The target is a DUF1798 family protein from Bacillaceae.

Target sequence: MEKHKLKELTEQLYKYNNEAHETFLNHRETGEKGDFFLEVKPFADQIKIICDEWEPLAVKWALQEKPKNLHPMQICNTAENIQMVSIRAFFPESSLKRFISHIQSIDFILRRMLEELDRE

Starting antibody Fv, with each chain numbered sequentially: VH: QVQLVQSGAEVKKPGASVKVSCKASGYNFTKAAYHWVRQAPGQGLEWIGYINGNDGGAYYNQKFKNRVTMTRDTSTSTAYMELSRLRSEDTAVYYCARIILRKGPKPTRKVIWGQGTTLTVSS VL: DIQMTQSPSSLSASVGDRVTITCKASQSLTLGGFNFLNWYQQKPGKAPKLLIYAASNLGSGVPSRFSGSGSGTDFTLTISPVQAEDFATYYCQQTLSYPRTFGAGTKLELK

In silico complex, binder last:
């Protein structure tokens, strides 16, 4: 039950990280900014809701199962970073290299978690 | 129907300035960013910069060394590009453009262009 | 600035042919698994038209006989089969960094 819920939340964050990536590429191409009430806030709020449930479950899992090369600090950083990119994605002035670096770091951790959760 | 309609052809002497307009219709002007691109006779395309219709924030190609200024007037839904200290090399067709993201099951992109404004810089 | 080199500068083809145009960037245009490269078509006296964005995605209303491929520094536009309306000049554009820069163009002529 708890492990099934963790997998579901991790899959949702993985999907949202990809959506943040695409959102940024679109805004960077057009030069348009996201609308705060119609676009930015709903997206960021949804990710925060998921992170608030995901992070304690993921940290508990990492402490108990001790998956290789997945530490609680990386999980906490991932929760912080995905919430940050969920906002920055709507602004073309965000640093391209820094944004992509965060997207890639988030993607790596979430993919590693899904691989480990699938082995069990 | 989405349109960008530009001001008419200009003939200028070296050292003068030109201000080209780009009037948007059929869209929410303030949501968009407006790009400017030029093409010298028989030559390729050169990106000049863009302006955000919402806040007037602009980003310029450094090649123009502070000779370019982009502004907009939200009350008339018009973007402007002003090029100063004109040189013969500035002779070109100047285009404004907006990139539109089409949503749906197969999301895609389209670029709406103005008709172009011919600038001739000669003694 | 990122320099964009297109080849060939011109080519001749018949209706029905398969045509390949190449574009080389002075540095990689791939970041985060995305390619920051567009293709445009331009006919004389008209504004350019977007054909391909992000190296391989068709622009709105662009027929599927146009396709794009490549990554890193090397990109290709393919037209197969060439139609009568495809005789035009083609430009690549990098969108990775500012200023945005274009290739010098490839003129496709009827033979």
């Amino acid at each position: 039950m708890e492990k099934h819920k963790l997998k579901e939340l991790t899959e949702q964050l993985y999907k949202y990280n990809n959506e943040a990536h695409e959102t940024f590429l679109n805004h960077r191409e057009t030069g348009e900014k996201g609308d705060f009430f119609l676009e930015v806030k709903p997206f960021a709020d949804q990710i925060k809701i998921i992170c608030d449930e995901w992070e304690p479950l993921a940290v508990k899992w990492a402490l108990q199962e001790k998956p290789k090369n997945l530490h609680p600090m990386q999980i906490c950083n991932t929760a912080e970073n995905i919430q940050m990119v969920s906002i920055r994605a709507f602004f073309p002035e965000s640093s391209l290299k820094r944004f992509i670096s965060h997207i890639q770091s988030i993607d790596f951790i979430l993919r590693r978690m899904l691989e480990e959760l699938d082995r069990e | 129907q989405v349109q960008l309609v530009q001001s008419g052809a200009e003939v200028k002497k070296p050292g003068a300035s030109v201000k080209v307009s780009c009037k948007a219709s059929g869209y929410n002007f303030t949501k968009a960013a407006y790009h400017w691109v030029r093409q010298a006779p028989g030559q390729g395309l050169e990106w000049i910069g863009y302006i955000n219709g919402n806040d007037g924030g602009a980003y310029y190609n450094q090649k123009f060394k502070n000779r370019v200024t982009m502004t907009r007037d939200t009350s008339t839904s018009t973007a402007y590009m002003e090029l100063s200290r004109l040189r013969s090399e500035d002779t070109a067709v100047y285009y404004c453009a907006r990139i539109i993201l089409r949503k749906g099951p197969k999301p895609t992109r389209k670029v709406i262009w103005g008709q172009g404004t011919t600038l001739t810089v000669s003694s | 600035d990122i320099q964009m080199t297109q080849s060939p500068s011109s080519l001749s083809a018949s209706v029905g042919d398969r045509v390949t145009i190449t574009c080389k960037a002075s540095q990689s245009l791939t970041l985060g698994g995305f390619n920051f490269l567009n293709w445009y078509q331009q006919k004389p006296g008209k504004a350019p038209k977007l054909l391909i964005y992000a190296a391989s995605n068709l622009g709105s209303g662009v027929p599927s006989r146009f396709s794009g491929s490549g990554s890193g520094t090397d990109f290709t536009l393919t037209i197969s089969p060439v139609q009568a309306e495809d005789f035009a000049t083609y430009y690549c554009q990098q969108t990775l960094s500012y200023p945005r820069t274009f290739g010098a163009g490839t003129k496709l002529e009827l033979k």

All structures and binding changes described here are computational predictions, not experimental observations.

The first step is heavy N54S, at a CDR-H2 asparagine that makes no lasting contact with the target. Does it weaken predicted binding?

Result: No, it is predicted to strengthen it. The serine makes no lasting contact either, so the interface offers no clear explanation. This variant becomes the parent sequence, the best design so far and the base for further substitutions.

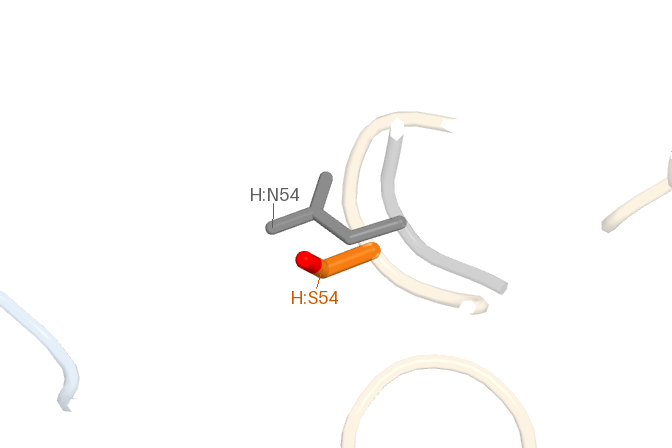
Heavy N54S, with the old side chain gray and the new one orange; target residues, blue in close-ups, are too distant to be drawn here. Throughout, dashed lines are the polar contacts of just the one model drawn; the description keeps to bonds found in a majority of the models.

Heavy H35 (CDR-H1) and N52 (CDR-H2) hydrogen-bond to the backbone of target T30 and G31, respectively, and the asparagine also rests against target K33. Light G32 (CDR-L1) grazes target H21, I100 and Q104. Would heavy H35L + heavy N52D + light G32H make a stronger or a weaker candidate for binding?

Result: Much weaker, the prediction suggests, with no reliable bound structure. Leucine cannot replace histidine's hydrogen bond, aspartate lacks asparagine's donor group, and histidine needs more room than glycine. Any of these could contribute. The parent sequence stays.

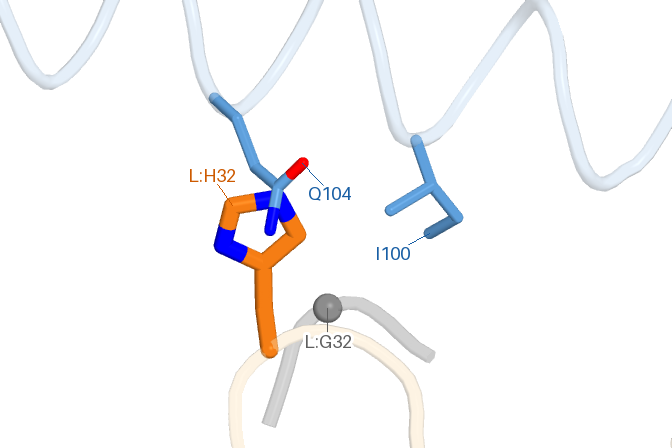
Light G32H overlaid on the parent's pose, with target I100 and Q104.

Besides heavy H35's bond to target T30, the parent sets heavy Y50 (CDR-H2) against target G31 and light F36 (CDR-L1) against target L25 and L96. Is heavy H35Y + heavy Y50H + light F36M expected to increase affinity?

Result: No; little change is expected. Heavy Y35 bonds to the backbone of target E29 instead, heavy H50 loses steady contact, and light M36 keeps only target L25. Heavy A33's packing and heavy N52's hydrogen bond disappear, but new backbone bonds form, including heavy K31 to target E32 and heavy A33 to target T30. Gains may offset losses, and the trio is not kept.

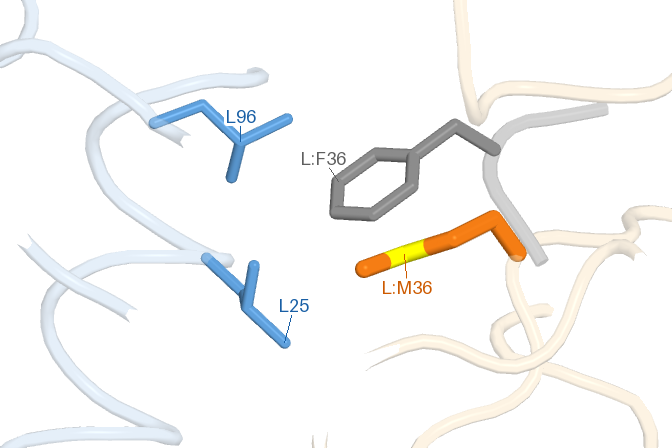
Light F36M beside target L25 and L96.

Heavy I99, in CDR-H3, lies against target E29 and T30. Does heavy I99L weaken predicted binding?

Result: Yes, it does. Leucine touches the same two residues, but heavy H35 loses its bond to target T30, and heavy A33 no longer rests on target G31 and E32. Moving a side-chain branch seems enough to disturb the neighbors' fit, so isoleucine stays.

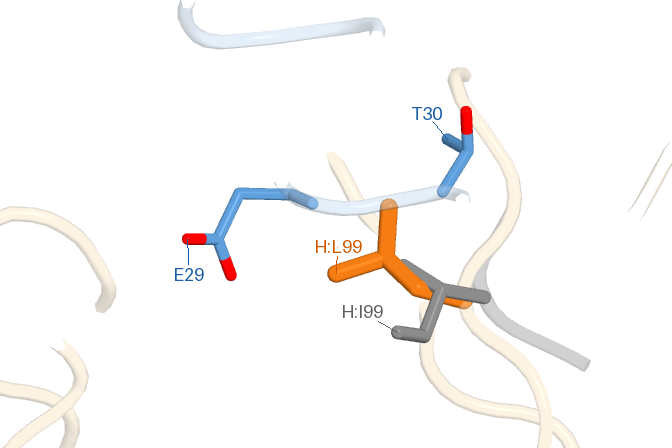
Heavy I99L with target E29 and T30.

The next step is heavy N52D + heavy I99V + light S97Y. In the parent sequence, heavy N52 contacts target G31 and K33, heavy I99 meets target E29 and T30, and light S97 (CDR-L3) only brushes target R28. Would this variant be a stronger or a weaker candidate?

Result: Far weaker, by prediction, and it is set aside. No dependable pose emerges. Aspartate may forfeit the backbone bond, valine may underfill its site, or tyrosine may crowd the interface, but this step cannot separate those effects.

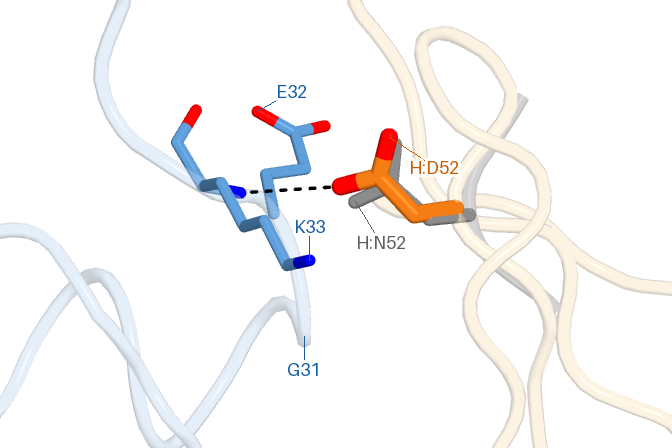
Heavy N52D near target G31, E32 and K33.

Heavy A32 (CDR-H1) just reaches target E32, while light R100 (CDR-L3) hydrogen-bonds to the backbone of target R28 and E29, next to the patch heavy I99 covers. Is heavy A32R + heavy I99V + light R100Y expected to increase affinity?

Result: No; a large decrease is expected, and the parent sequence stands. The antibody cannot be placed with confidence. Removing the light-chain arginine's hydrogen bonds is a plausible cause, although either heavy-chain substitution could matter too.

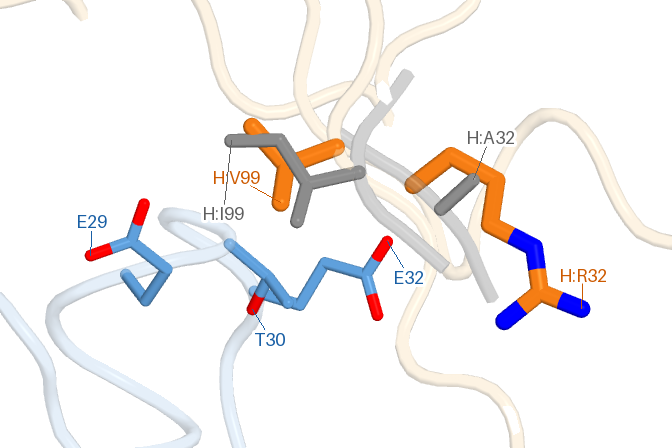
Heavy I99V and heavy A32R with target E29, T30 and E32.

Heavy K31 (CDR-H1) forms a salt bridge with target E39, and heavy D55 (CDR-H2) forms another with target K33. This step replaces both, along with the backbone-binding light R100. Does heavy K31N + heavy D55G + light R100W weaken predicted binding?

Result: Yes, the model says it does. Both salt bridges vanish. Light W100 leans on target E29 without arginine's hydrogen bonds, and the backbone of light L96 lets go of target R28. The combined loss of polar contacts probably explains the decline, and none of the three is carried forward.

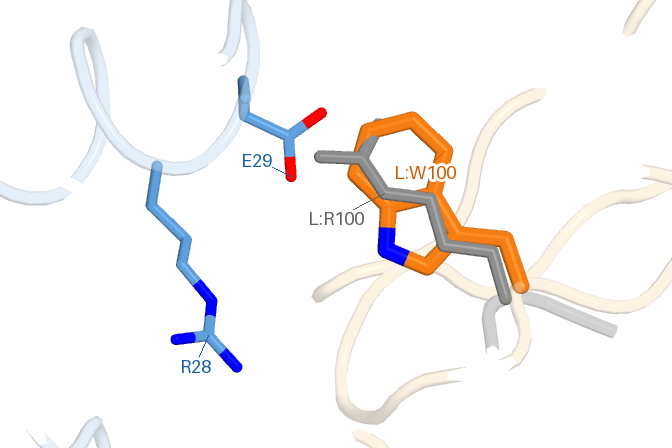
Light R100W beside target R28 and E29.

Light L31, in CDR-L1, nestles against L96, K97 and I100 on a target helix. Would the light L31Y variant be a stronger or a weaker candidate?

Result: Much weaker, it seems from the prediction, which finds no convincing complex. Leucine suits this largely nonpolar patch, whereas tyrosine's longer, rigid side chain may not fit. Leucine is retained.

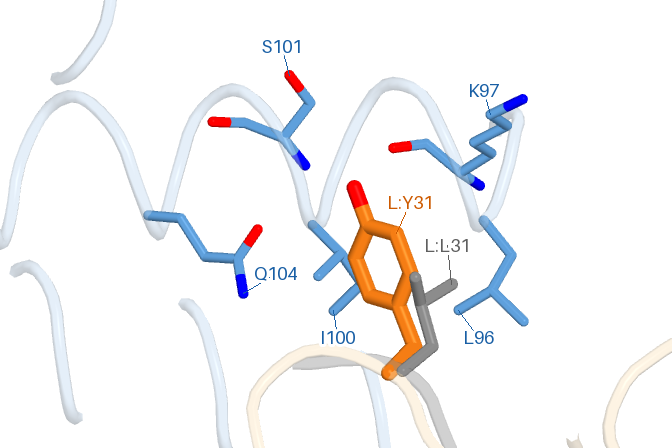
Light L31Y overlaid on the parent's pose, with target L96, K97, I100, S101 and Q104.

Heavy R109, in CDR-H3, lies along target E29 and forms a salt bridge with it. Is heavy R109F expected to increase affinity?

Result: No; it is expected to stay about the same. Phenylalanine still covers target E29, and heavy L101 takes over from heavy I99 in touching that glutamate. Packing apparently compensates for the missing charge pair. The parent sequence keeps arginine.

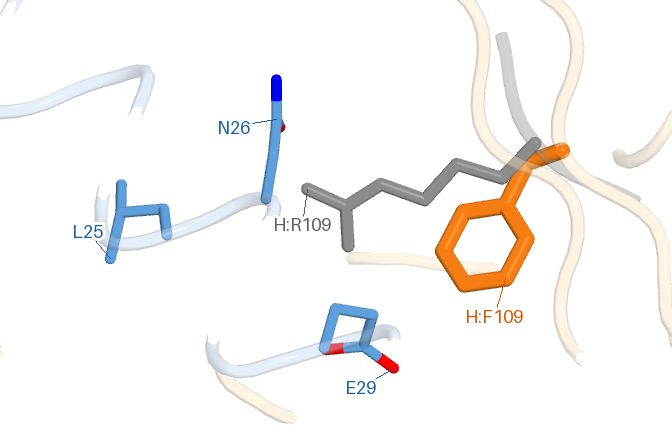
Heavy R109F with target L25, N26 and E29.

Heavy I99S puts a small polar residue where isoleucine meets target E29 and T30. Does it weaken predicted binding?

Result: Yes, severely, leaving no trustworthy pose. Serine probably offers too little nonpolar surface to support this part of the interface, and it is not adopted.

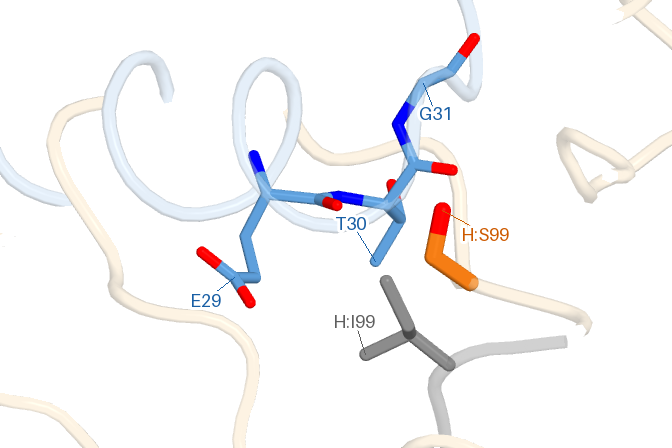
Heavy I99S overlaid on the parent's pose, with target E29, T30 and G31.

Light L31W puts tryptophan in place of the leucine touching target L96, K97 and I100. Would this variant be a stronger or a weaker candidate?

Result: Far weaker, according to the model, which cannot settle on a binding arrangement. Tyrosine and tryptophan fare alike, suggesting that there is too little room for a large ring against this helix. Leucine stays again.

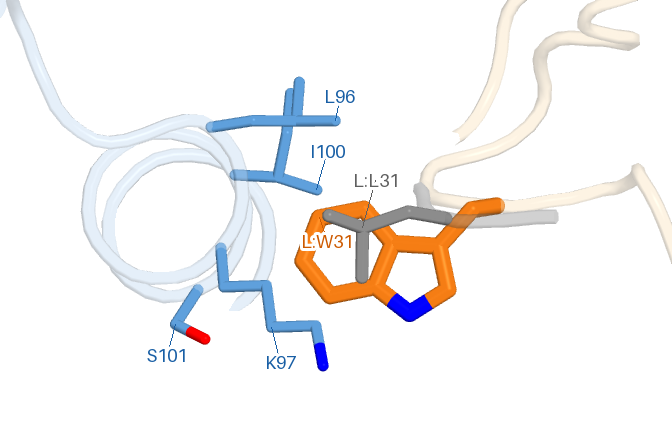
Light L31W near target L96, K97, I100 and S101.

Heavy N52 contacts target G31 and K33, and heavy L101 (CDR-H3) sits against target N26 and T30. Light L96 (CDR-L3) touches the target's own L96 and bonds through its backbone to target R28. Is heavy N52R + heavy L101I + light L96Y expected to increase affinity?

Result: Yes, a large increase is expected, and all three join the parent sequence. Heavy R52 keeps the bond to the backbone of target G31, stretches along target G31, E32 and K33, and gains a salt bridge with target E93. Heavy I101 and light Y96 preserve their predecessors' contacts. Target R28 gains a bond to the backbone of light T95 but loses its packing with light Y98.

Arginine's reach and charge offer a tempting explanation, despite the nearby positive charge of target K33. Still, no variant tests it alone, so the credit belongs to the set.

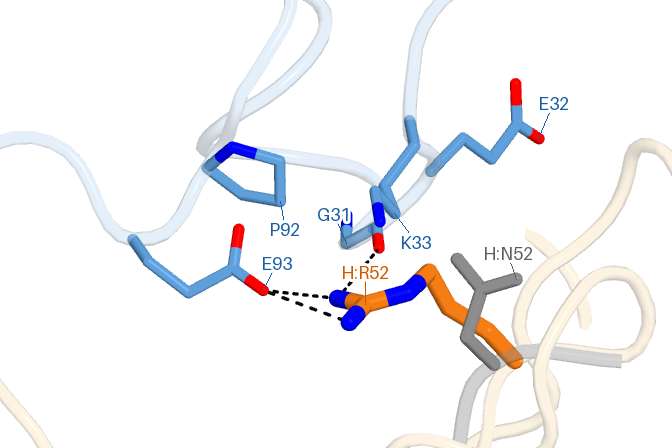
Heavy N52R with target G31, E32, K33, P92 and E93.

In the new parent sequence, heavy D55 still pairs with target K33. Does heavy D55G, on its own, weaken predicted binding?

Result: No, binding looks unaffected in the model. The salt bridge goes, as does some of heavy R52's packing, but the backbone of heavy G56 picks up target K33 and may compensate. This hints that D55G was not the main problem in its earlier combination, though the parent has since changed. Aspartate is kept.

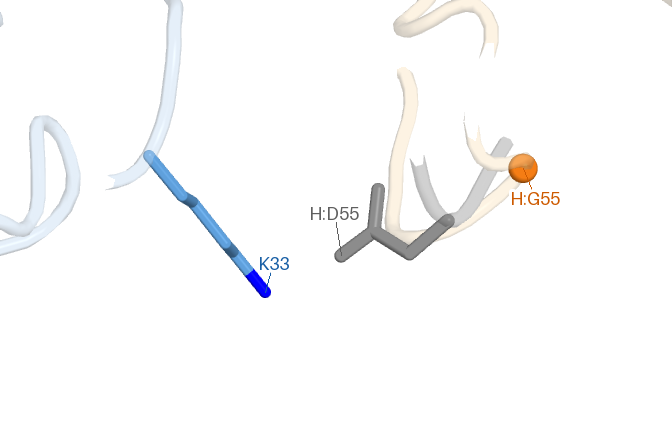
Heavy D55G beside target K33.

Light Y98, in CDR-L3, now makes only glancing contact with target R28. Would the light Y98R variant be a stronger or a weaker candidate?

Result: Stronger, the prediction indicates, and it becomes the parent sequence. Light R98 hydrogen-bonds to the backbone of target P92. Heavy Y50 also gains a bond to target E93, while light R100 gains one to the backbone of target E29 and no longer sits close to the like charge of target R28. A long, flexible donor seems to reach the target loop while helping its neighbors settle.

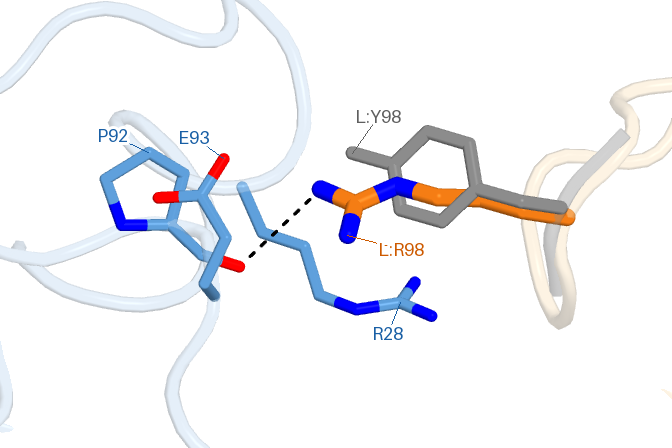
Light Y98R with target R28, P92 and E93.

Heavy I99 continues to rest on target E29 and T30. Is heavy I99Y expected to increase affinity?

Result: No; essentially no change is expected, so isoleucine remains. Tyrosine keeps both contacts and adds a hydrogen bond to target E29. However, heavy R109 loses its salt bridge and packing there, and heavy Y50 loses its bond to target E93. The position apparently has room for a ring, but the exchange of contacts seems to cancel out.

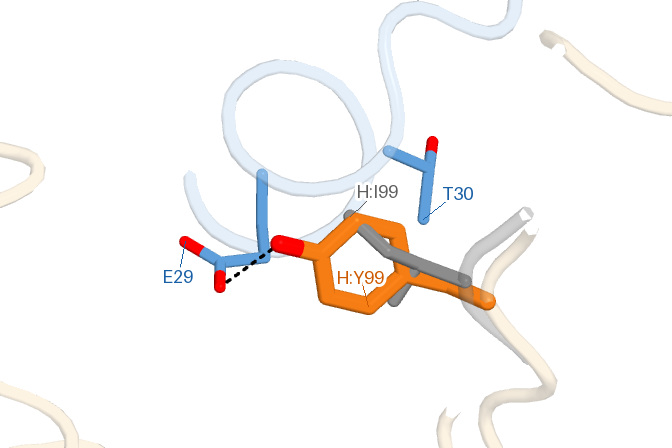
Heavy I99Y beside target E29 and T30.

The best design overall carries heavy N54S + heavy N52R + heavy L101I + light L96Y + light Y98R. It is predicted to bind far better than the starting antibody, with a confidently modelled interface.

Final sequence: VH: QVQLVQSGAEVKKPGASVKVSCKASGYNFTKAAYHWVRQAPGQGLEWIGYIRGSDGGAYYNQKFKNRVTMTRDTSTSTAYMELSRLRSEDTAVYYCARIIIRKGPKPTRKVIWGQGTTLTVSS VL: DIQMTQSPSSLSASVGDRVTITCKASQSLTLGGFNFLNWYQQKPGKAPKLLIYAASNLGSGVPSRFSGSGSGTDFTLTISPVQAEDFATYYCQQTYSRPRTFGAGTKLELK

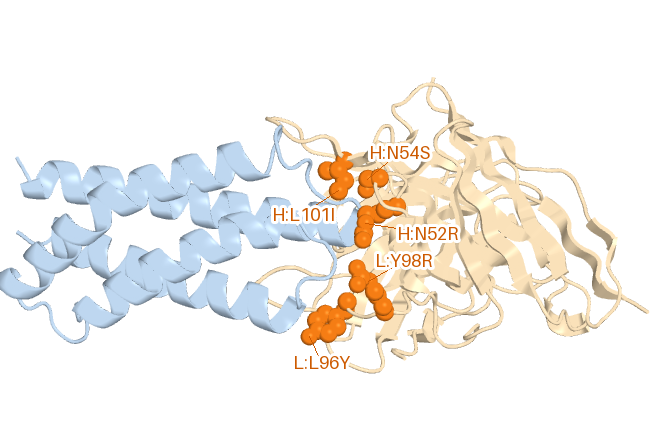
The whole final complex, with the target pale blue, the binder pale orange and side chains that differ from the start as orange spheres.

So what does this target want from a binder? The predictions favor hydrogen-bond donors aimed at its exposed backbone: light R100 to target R28 and E29, heavy H35 to target T30, heavy R52 to target G31, and light R98 to target P92. Positive side chains also meet its glutamates, with heavy R52, R98 and K31 pairing with target E93, E32 and E39, respectively. The salt bridges from heavy D55 and R109 each look replaceable.

For packing, the favored design has leucine at light 31 against the helix bearing target L96 and I100, supported by aromatics at light 34, 36 and 96 over target L25 and L96. Isoleucines at heavy 99 and 101 cover target N26, E29 and T30, with tyrosine an equivalent option at heavy 99. Serine is preferred to asparagine at heavy 54, for reasons the contacts do not reveal.

The predictions argue against large aromatics at light 31 and against serine or leucine at heavy 99. Aspartate at heavy 52, valine at heavy 99 and aromatics at light 100 also deserve caution, although that evidence comes only from combined substitutions.